Designing a minibinder for a fungal SET domain protein

A tryptophan sits in a loop of our target, a SET domain-containing protein from Sordariomycetes, just beyond a short strand. The starting binder, 86 residues long, gathers side chains around that ring and pairs with the strand.

Target: MAPTTSEQDKQTPKLHSFAQHPSMSKHVPRQEKAALLPAWVNPDLDRLMTVRTAGGSFRSWAESLVDLPAGAIFARITGVTSVWPPSYSTTQAGRNLHLELNSNIHFVNHSCAPTLEWDMERMEMRVNRDRDLHKGDMLSFFYPSTEWILAQPFDCWCGAGQGKCFGRVEGAAKMDPKRLREYWLNGYIQDLLEEEALSKHE

Starting binder: MSEDDDEEMEQFRRKQKEFQELLDGMTPEEREAFARNAPTVKIDADDPEEARRQMAEALTIQIEYAITVIYRARNGETLEELRRRR

Predicted starting complex, target first:
């Protein structure tokens, strides 16, 4: 007998307080450098994504509320706190630079076929360069693109399929570097991969 | 994209390497002492150049504290005491 969890799904709020004020004031793309962004790229966060929860508190994910072309900026990462040491709730943004995200972007899960690239040196989330983002799509990024060592390794359920999905996600340090380089990676992750490779040949 | 952005990026990367080297050189006791009271820094910028500047400052604060932890553990002195000596 398979128990249904539909009653728990009804407890998932459609509205979340994190998005009330995250970038409303001077966070609209006001920069002349941001003029490269389409006009629809940067409304406040609760106009860009929604968080869904199923089966109690263990299964939350983010879905897009917008259509954006490949490579477009989805949102900027701001309002974060640098912390040390890292934990399961932090996101890496450099060598030994770890952030509490403090907003609903925390609910963007891992995928081995991601919809977003998280550029931590520029503090921006971009739509994957290889495909458009559509309203209703699950928002995801490739966690090893930011995480050298994951505090909580996990078995991946992203649904990317055999041959694409890594199966076990542990952070870039512990995964096959040949396969990792098929993904967009933050510069510091690429540097760490090269340094590890060079140290093995010393 | 601009030359200013490239320079800020390089400074940011240099500070990351400095911090990495300090951490790599710590004993387990020094690392625990560092972790116990490591500073936190808010990064709240709406453009990437300012965000990188704030991240570089966060690293600077961490580096200065790491140096203090290391000196205290190895010499029984604070950095202020060391800086007072001529």
């Amino acid at each position: 007998m398979a128990p249904t969890t539909s009653e728990q799904d009804k407890q998932t709020p459609k509205l979340h307080s994190f998005a009330q004020h995250p970038s409303m004031s001077k966070h609209v793309p006001r920069q002349e450098k941001a003029a490269l962004l389409p006009a629809w790229v940067n409304p406040d966060l609760d106009r860009l994504m929604t968080v869904r929860t199923a089966g109690g508190s263990f299964r939350s994910w983010a879905e897009s509320l917008v259509d954006l072309p490949a490579g477009a900026i989805f949102a900027r990462i701001t309002g974060v706190t640098s912390v040390w040491p890292p934990s399961y709730s932090t996101t890496q943004a450099g060598r030994n630079l770890h952030l509490e995200l403090n907003s609903n972007i925390h609910f963007v899960n891992h995928s081995c076929a991601p919809t977003l690239e998280w550029d931590m040196e520029r503090m921006e989330m971009r739509v994957n360069r290889d495909r458009d983002l559509h309203k209703g799509d699950m928002l995801s990024f490739f966690y090893p693109s930011t995480e050298w060592i994951l505090a909580q390794p996990f078995d991946c359920w992203c649904g990317a399929g055999q041959g694409k999905c890594f199966g076990r996600v542990e952070g870039a340090a512990k995964m096959d570097p040949k396969r990792l380089r098929e993904y967009w990676l933050n510069g510091y992750i690429q540097d760490l991969l090269e340094e590890e490779a060079l140290s093995k040949h010393e | 994209m601009s030359e200013d952005d490239d320079e800020e990026m390089e400074q940011f990367r240099r500070k990351q390497k400095e911090f990495q080297e300090l951490l790599d050189g710590m004993t387990p006791e020094e690392r625990e002492a560092f972790a116990r009271n490591a500073p936190t820094v808010k990064i709240d910028a709406d453009d990437p150049e300012e965000a990188r500047r704030q991240m570089a400052e966060a690293l600077t604060i961490q580096i200065e504290y790491a140096i203090t932890v290391i000196y205290r553990a190895r010499n029984g002195e604070t950095l202020e005491e060391l800086r007072r000596r001529r």

All structures and outcomes here are computed, not measured. Each design mutates the best binder so far, the incumbent, and is compared with it. Mutations come in groups, so explanations are inferences.

1. Does mutating aspartate 5 to tryptophan, arginine 31 to lysine and aspartate 44 to asparagine leave binding unchanged? Prediction: no, binding goes up, and this design becomes the incumbent. Where aspartate made no lasting contact, Trp5 in the first helix lies against target Arg122, plausibly adding buried surface. Lys31 grazes target Trp84, and Asn44 keeps the hydrogen bond to target Thr78.

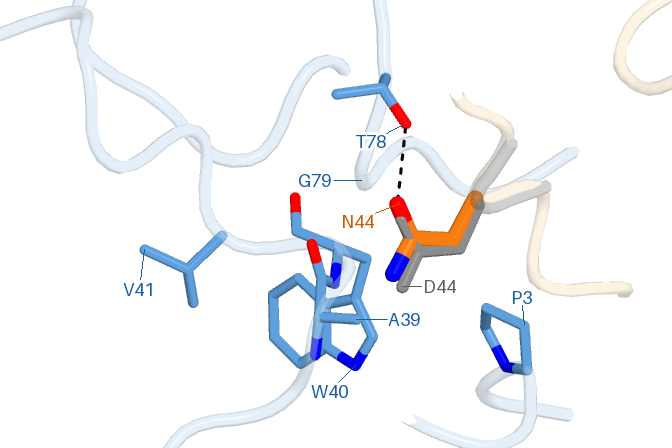
Aspartate 44 to asparagine near target Thr78 and Gly79, with the old side chain gray, the new orange and the target blue. Dashes in these pictures mark polar contacts in a single prediction; the text counts only contacts that most of the models share.

2. Does the variant with lysine 17 to glutamine, proline 48 to glutamine, alanine 58 to leucine and leucine 59 to isoleucine lose affinity? Prediction: yes, a great deal. Gln48 adds a hydrogen bond to target Glu124, but position 17 loses its salt bridge to target Glu195. The pose shifts, and binder Phe19 leaves target Trp84.

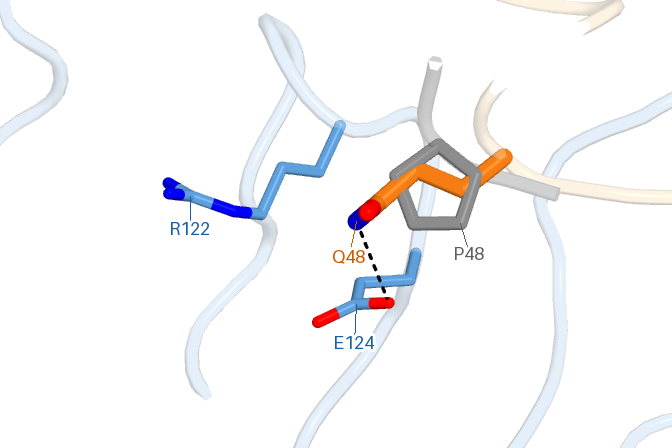
Proline 48 to glutamine beside target Arg122 and Glu124.

3. Would glutamine 20 to methionine, lysine 31 to glutamate and alanine 38 to methionine mature affinity? Prediction: no, they erode it severely. Met38 rests on target Trp84 as alanine did, but binder residues 31 and 35 lose the ring, perhaps through crowding. Binder Gln16 also loses its hydrogen bond to the backbone of target Arg95.

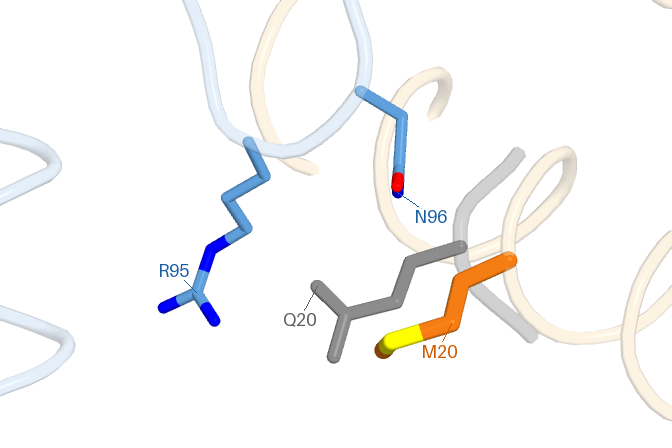
Glutamine 20 to methionine near target Arg95 and Asn96.

4. Is the interaction reinforced by glutamine 16 to arginine, leucine 23 to phenylalanine, lysine 42 to serine and methionine 55 to glutamine? Prediction: no, it is badly undermined, and the binder cannot be placed reliably. Met55 had covered target Leu97 and Met123, greasy partners for a polar glutamine. Arg16 could also bring positive charge close to target Arg95.

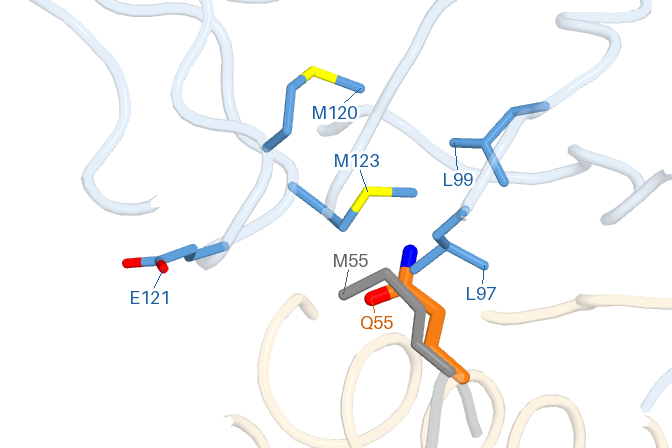
Methionine 55 to glutamine, overlaid on the earlier pose near target Leu97 and Met123.

5. Do glutamine 20 to histidine, valine 41 to glycine and isoleucine 43 to tryptophan leave binding unchanged? Prediction: no, it drops steeply, with no dependable binding mode. Val41 and Ile43 had paired their backbones with target Ser82, Gly79 and Val80. Glycine may loosen the binder's strand, and tryptophan may not fit against Val80.

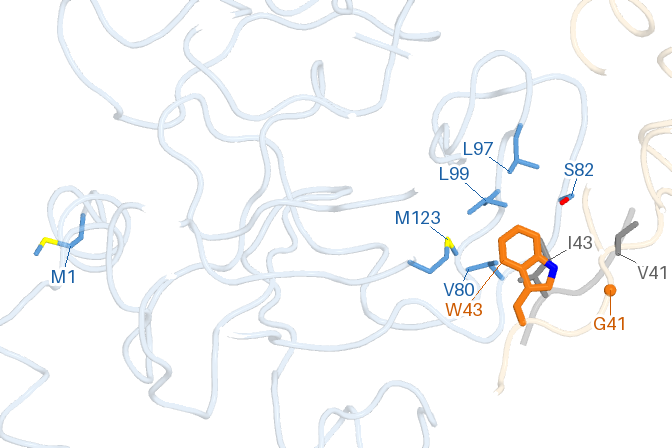
Isoleucine 43 to tryptophan and valine 41 to glycine beside target Val80 and Ser82.

6. Do phenylalanine 34 to methionine, isoleucine 43 to leucine and alanine 51 to valine cost affinity? Prediction: yes, affinity is lost. Each keeps its packing partner, but position 43 no longer pairs with target Gly79, and the following binder loop loses its hydrogen bonds to target Thr78. Side-chain shape seems to matter here.

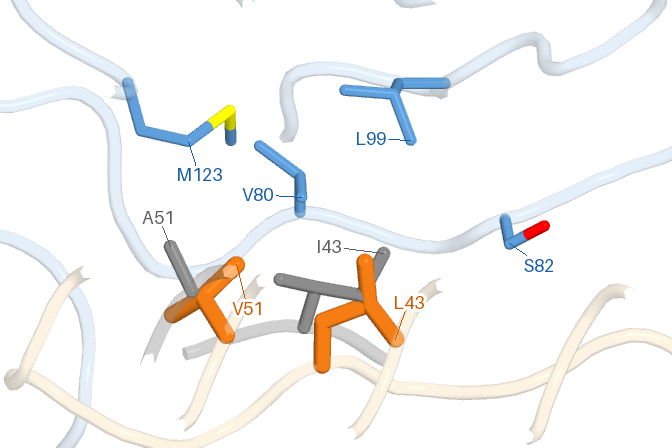
Isoleucine 43 to leucine and alanine 51 to valine near target Val80 and Met123.

7. Would methionine 9 to phenylalanine, lysine 17 to arginine and valine 41 to glutamate count as affinity maturation? Prediction: no, affinity stays about flat, and the incumbent stands. Phe9 still leans on target Glu121, and Arg17 preserves the salt bridge to target Glu195. Glu41 still pairs with target Ser82, a backbone interaction that does not require valine.

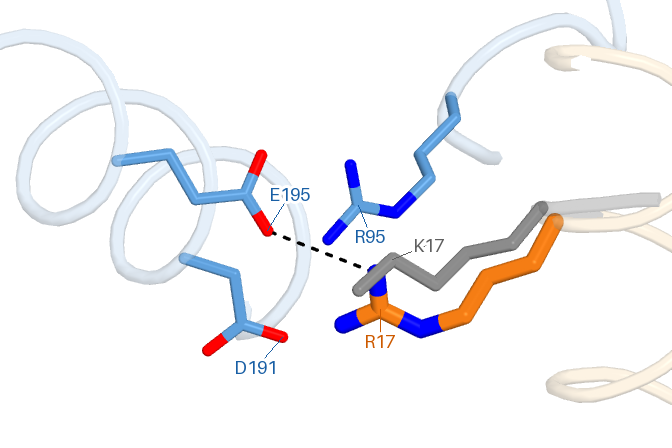
Lysine 17 to arginine among target Arg95, Asp191 and Glu195.

8. Are phenylalanine 34 to tyrosine, alanine 45 to valine and alanine 51 to arginine likely to reinforce the interaction? Prediction: no, they greatly weaken it. Tyr34 and Val45 keep their contacts. Position 51, in the third helix, trades a small nonpolar fit against target Met123 for a hydrogen bond to the backbone of target Ile77 and possible repulsion from target Arg76.

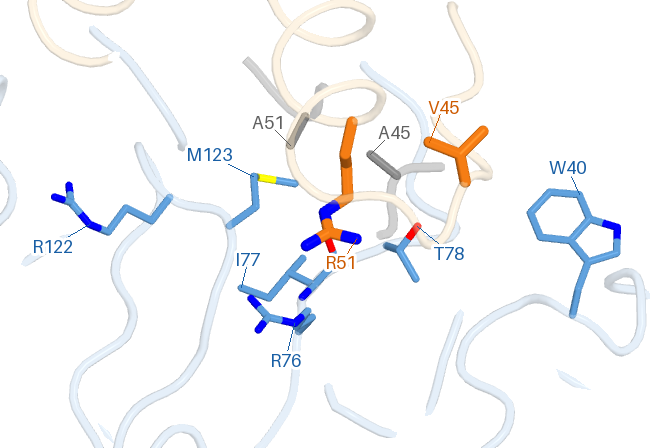
Alanine 51 to arginine and alanine 45 to valine near target Arg76, Thr78 and Met123.

9. Is binding unchanged by leucine 23 to asparagine, aspartate 46 to proline and leucine 59 to phenylalanine? Prediction: yes, roughly, so the incumbent stays. Asn23 gives up leucine's packing on target Trp84 and Asn96. That may be offset by Phe59 settling against target Asn96 and Leu97, and by Pro46 making a backbone hydrogen bond to target Arg76.

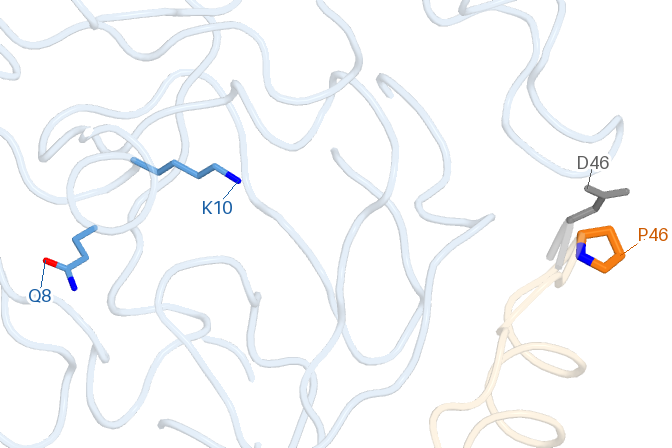
Aspartate 46 to proline, with target Gln8 and Lys10.

10. Does the variant with lysine 31 to arginine, lysine 42 to aspartate and alanine 58 to phenylalanine lose affinity? Prediction: yes, it does. Asp42 gains a hydrogen bond to target Thr81, and Phe58 spreads across target Ser82, Val83 and Leu97. Binder Asn44 lets go of target Thr78, but the contacts do not clearly explain the decline.

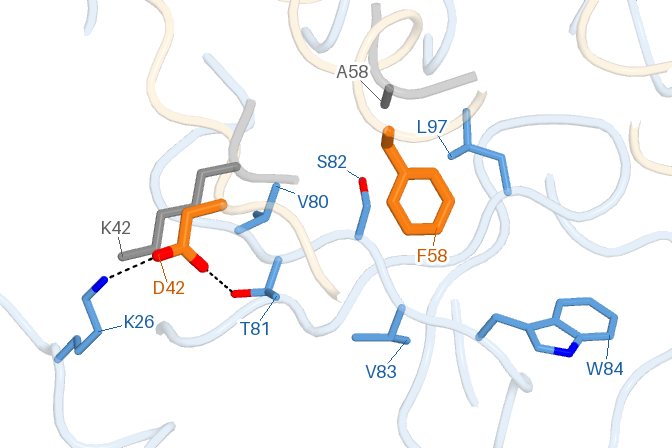
Lysine 42 to aspartate and alanine 58 to phenylalanine near target Thr81, Ser82 and Leu97.

11. Would phenylalanine 12 to leucine, leucine 23 to aspartate, alanine 45 to glycine and proline 48 to isoleucine mature affinity? Prediction: no, it erodes sharply. Leu12 no longer reaches target Leu97, Asp23 only skims target Trp84 and Asn96, and Gly45 drops the backbone hydrogen bond to target Thr78. Ile48's added contact with target Met123 apparently cannot compensate.

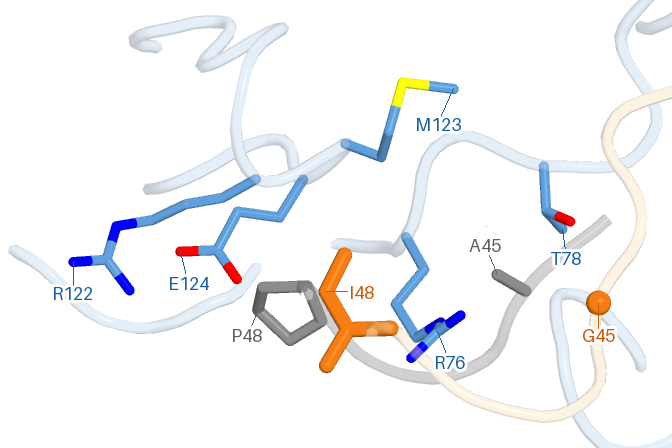
Proline 48 to isoleucine and alanine 45 to glycine near target Thr78, Arg122 and Met123.

12. Is the interaction reinforced by tryptophan 5 to histidine, glutamine 16 to glutamate, proline 39 to histidine and threonine 40 to glutamine? Prediction: no, it is likely undermined. Gln40 adds contact with target Thr81, but the first helix seems to loosen. His5 leaves target Arg122, Glu16 leaves target Gly94, and binder Lys17 loses target Glu195.

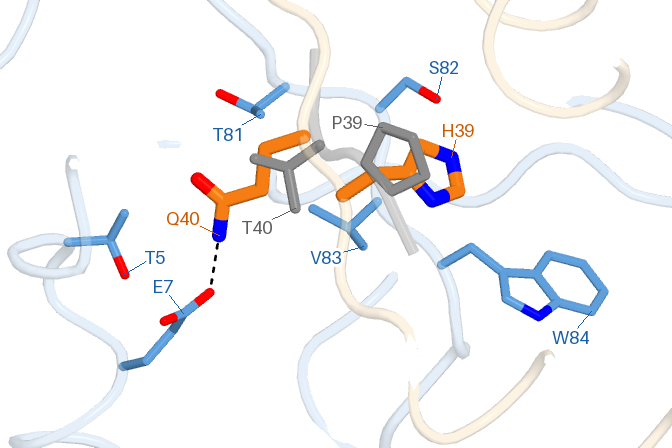
Threonine 40 to glutamine and proline 39 to histidine along target Thr81 to Trp84.

13. Do phenylalanine 12 to valine, phenylalanine 34 to isoleucine and lysine 42 to isoleucine leave binding unchanged? Prediction: no, it goes far down. Ile34 still meets target Trp84, and Ile42 is as peripheral as lysine was. Val12, like leucine before it, misses target Leu97, suggesting that this position needs a large side chain.

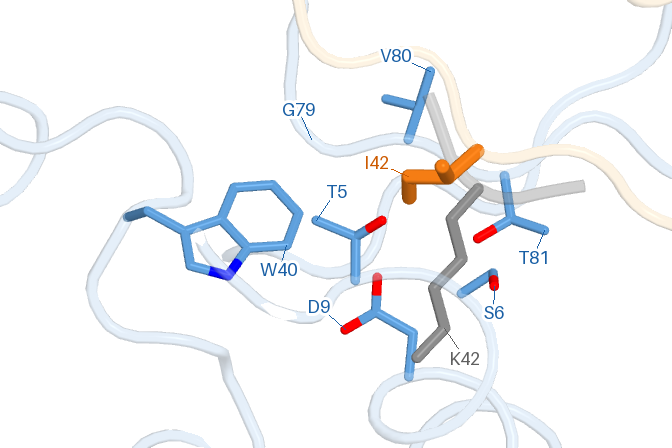
Lysine 42 to isoleucine near target Val80 and Thr81.

14. Do glutamine 16 to isoleucine, phenylalanine 19 to glutamine and glutamine 20 to leucine cost affinity? Prediction: yes, heavily, and no trustworthy complex emerges. Isoleucine's side chain cannot replace Gln16's hydrogen bond to the backbone of target Arg95. Gln19 also removes the ring that lay against target Trp84 and Asn96.

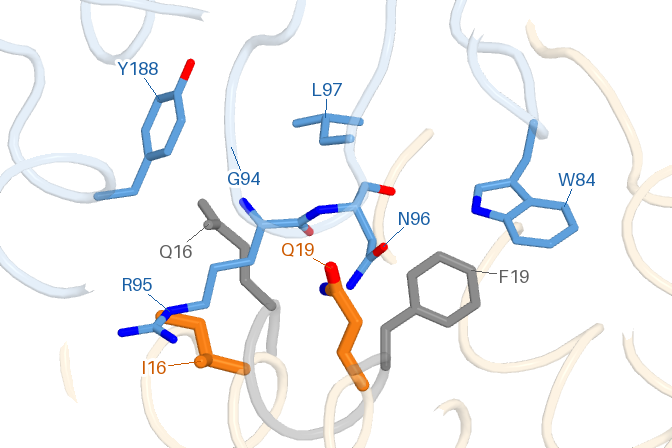
Glutamine 16 to isoleucine and phenylalanine 19 to glutamine, overlaid on the earlier pose near target Trp84, Arg95 and Asn96.

15. Would methionine 9 to arginine, glutamine 16 to aspartate, phenylalanine 19 to tyrosine and threonine 40 to arginine mature affinity? Prediction: yes, and this design becomes the incumbent. Arg9 and Arg40 add salt bridges to target Glu121 and Glu100, while binder Arg13 switches from Glu121 to target Asp191. Asp16 preserves glutamine's contacts, and Tyr19 keeps target Asn96 but leaves Trp84. Better charge pairing is a plausible cause.

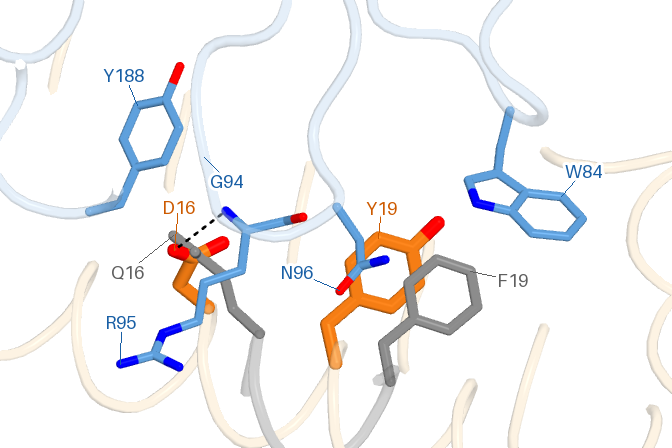
Glutamine 16 to aspartate and phenylalanine 19 to tyrosine near target Trp84, Gly94, Arg95 and Asn96.

Design 15, which also carries the mutations of design 1, is the best overall and is predicted to bind better than the start.

Final binder: MSEDWDEEREQFRRKDKEYQELLDGMTPEEKEAFARNAPRVKINADDPEEARRQMAEALTIQIEYAITVIYRARNGETLEELRRRR

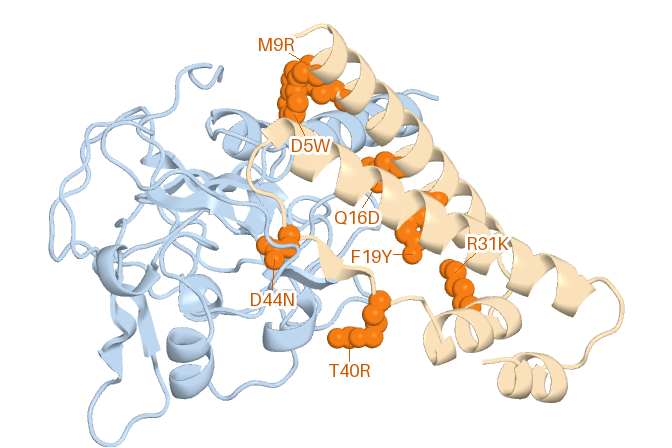
The final complex, target pale blue and binder pale orange, with side chains that differ from the start as orange spheres.

What does this target want? The predictions favor a binder strand that pairs with target Gly79 to Ser82, with isoleucine at binder position 43 and a following loop that hydrogen-bonds to target Thr78. They favor nonpolar cover for target Trp84 from binder Leu23, Phe34, Ala35 and Ala38, and for target Leu97 and Met123 from binder Phe12, Ala51 and Met55.

Around that core, they favor binder Trp5 against target Arg122, and arginines at binder positions 9, 13 and 40 facing target acids. Positions 16 and 20 suit polar side chains near target Arg95, aspartate and glutamine in the best design, and position 19 suits an aromatic ring.

The predictions argue against shrinking binder Phe12, replacing Phe34 or Ile43, enlarging Ala51 or Ala58, and giving up the hydrogen bonds to target Thr78. Each warning rests on grouped mutations, so none is established on its own.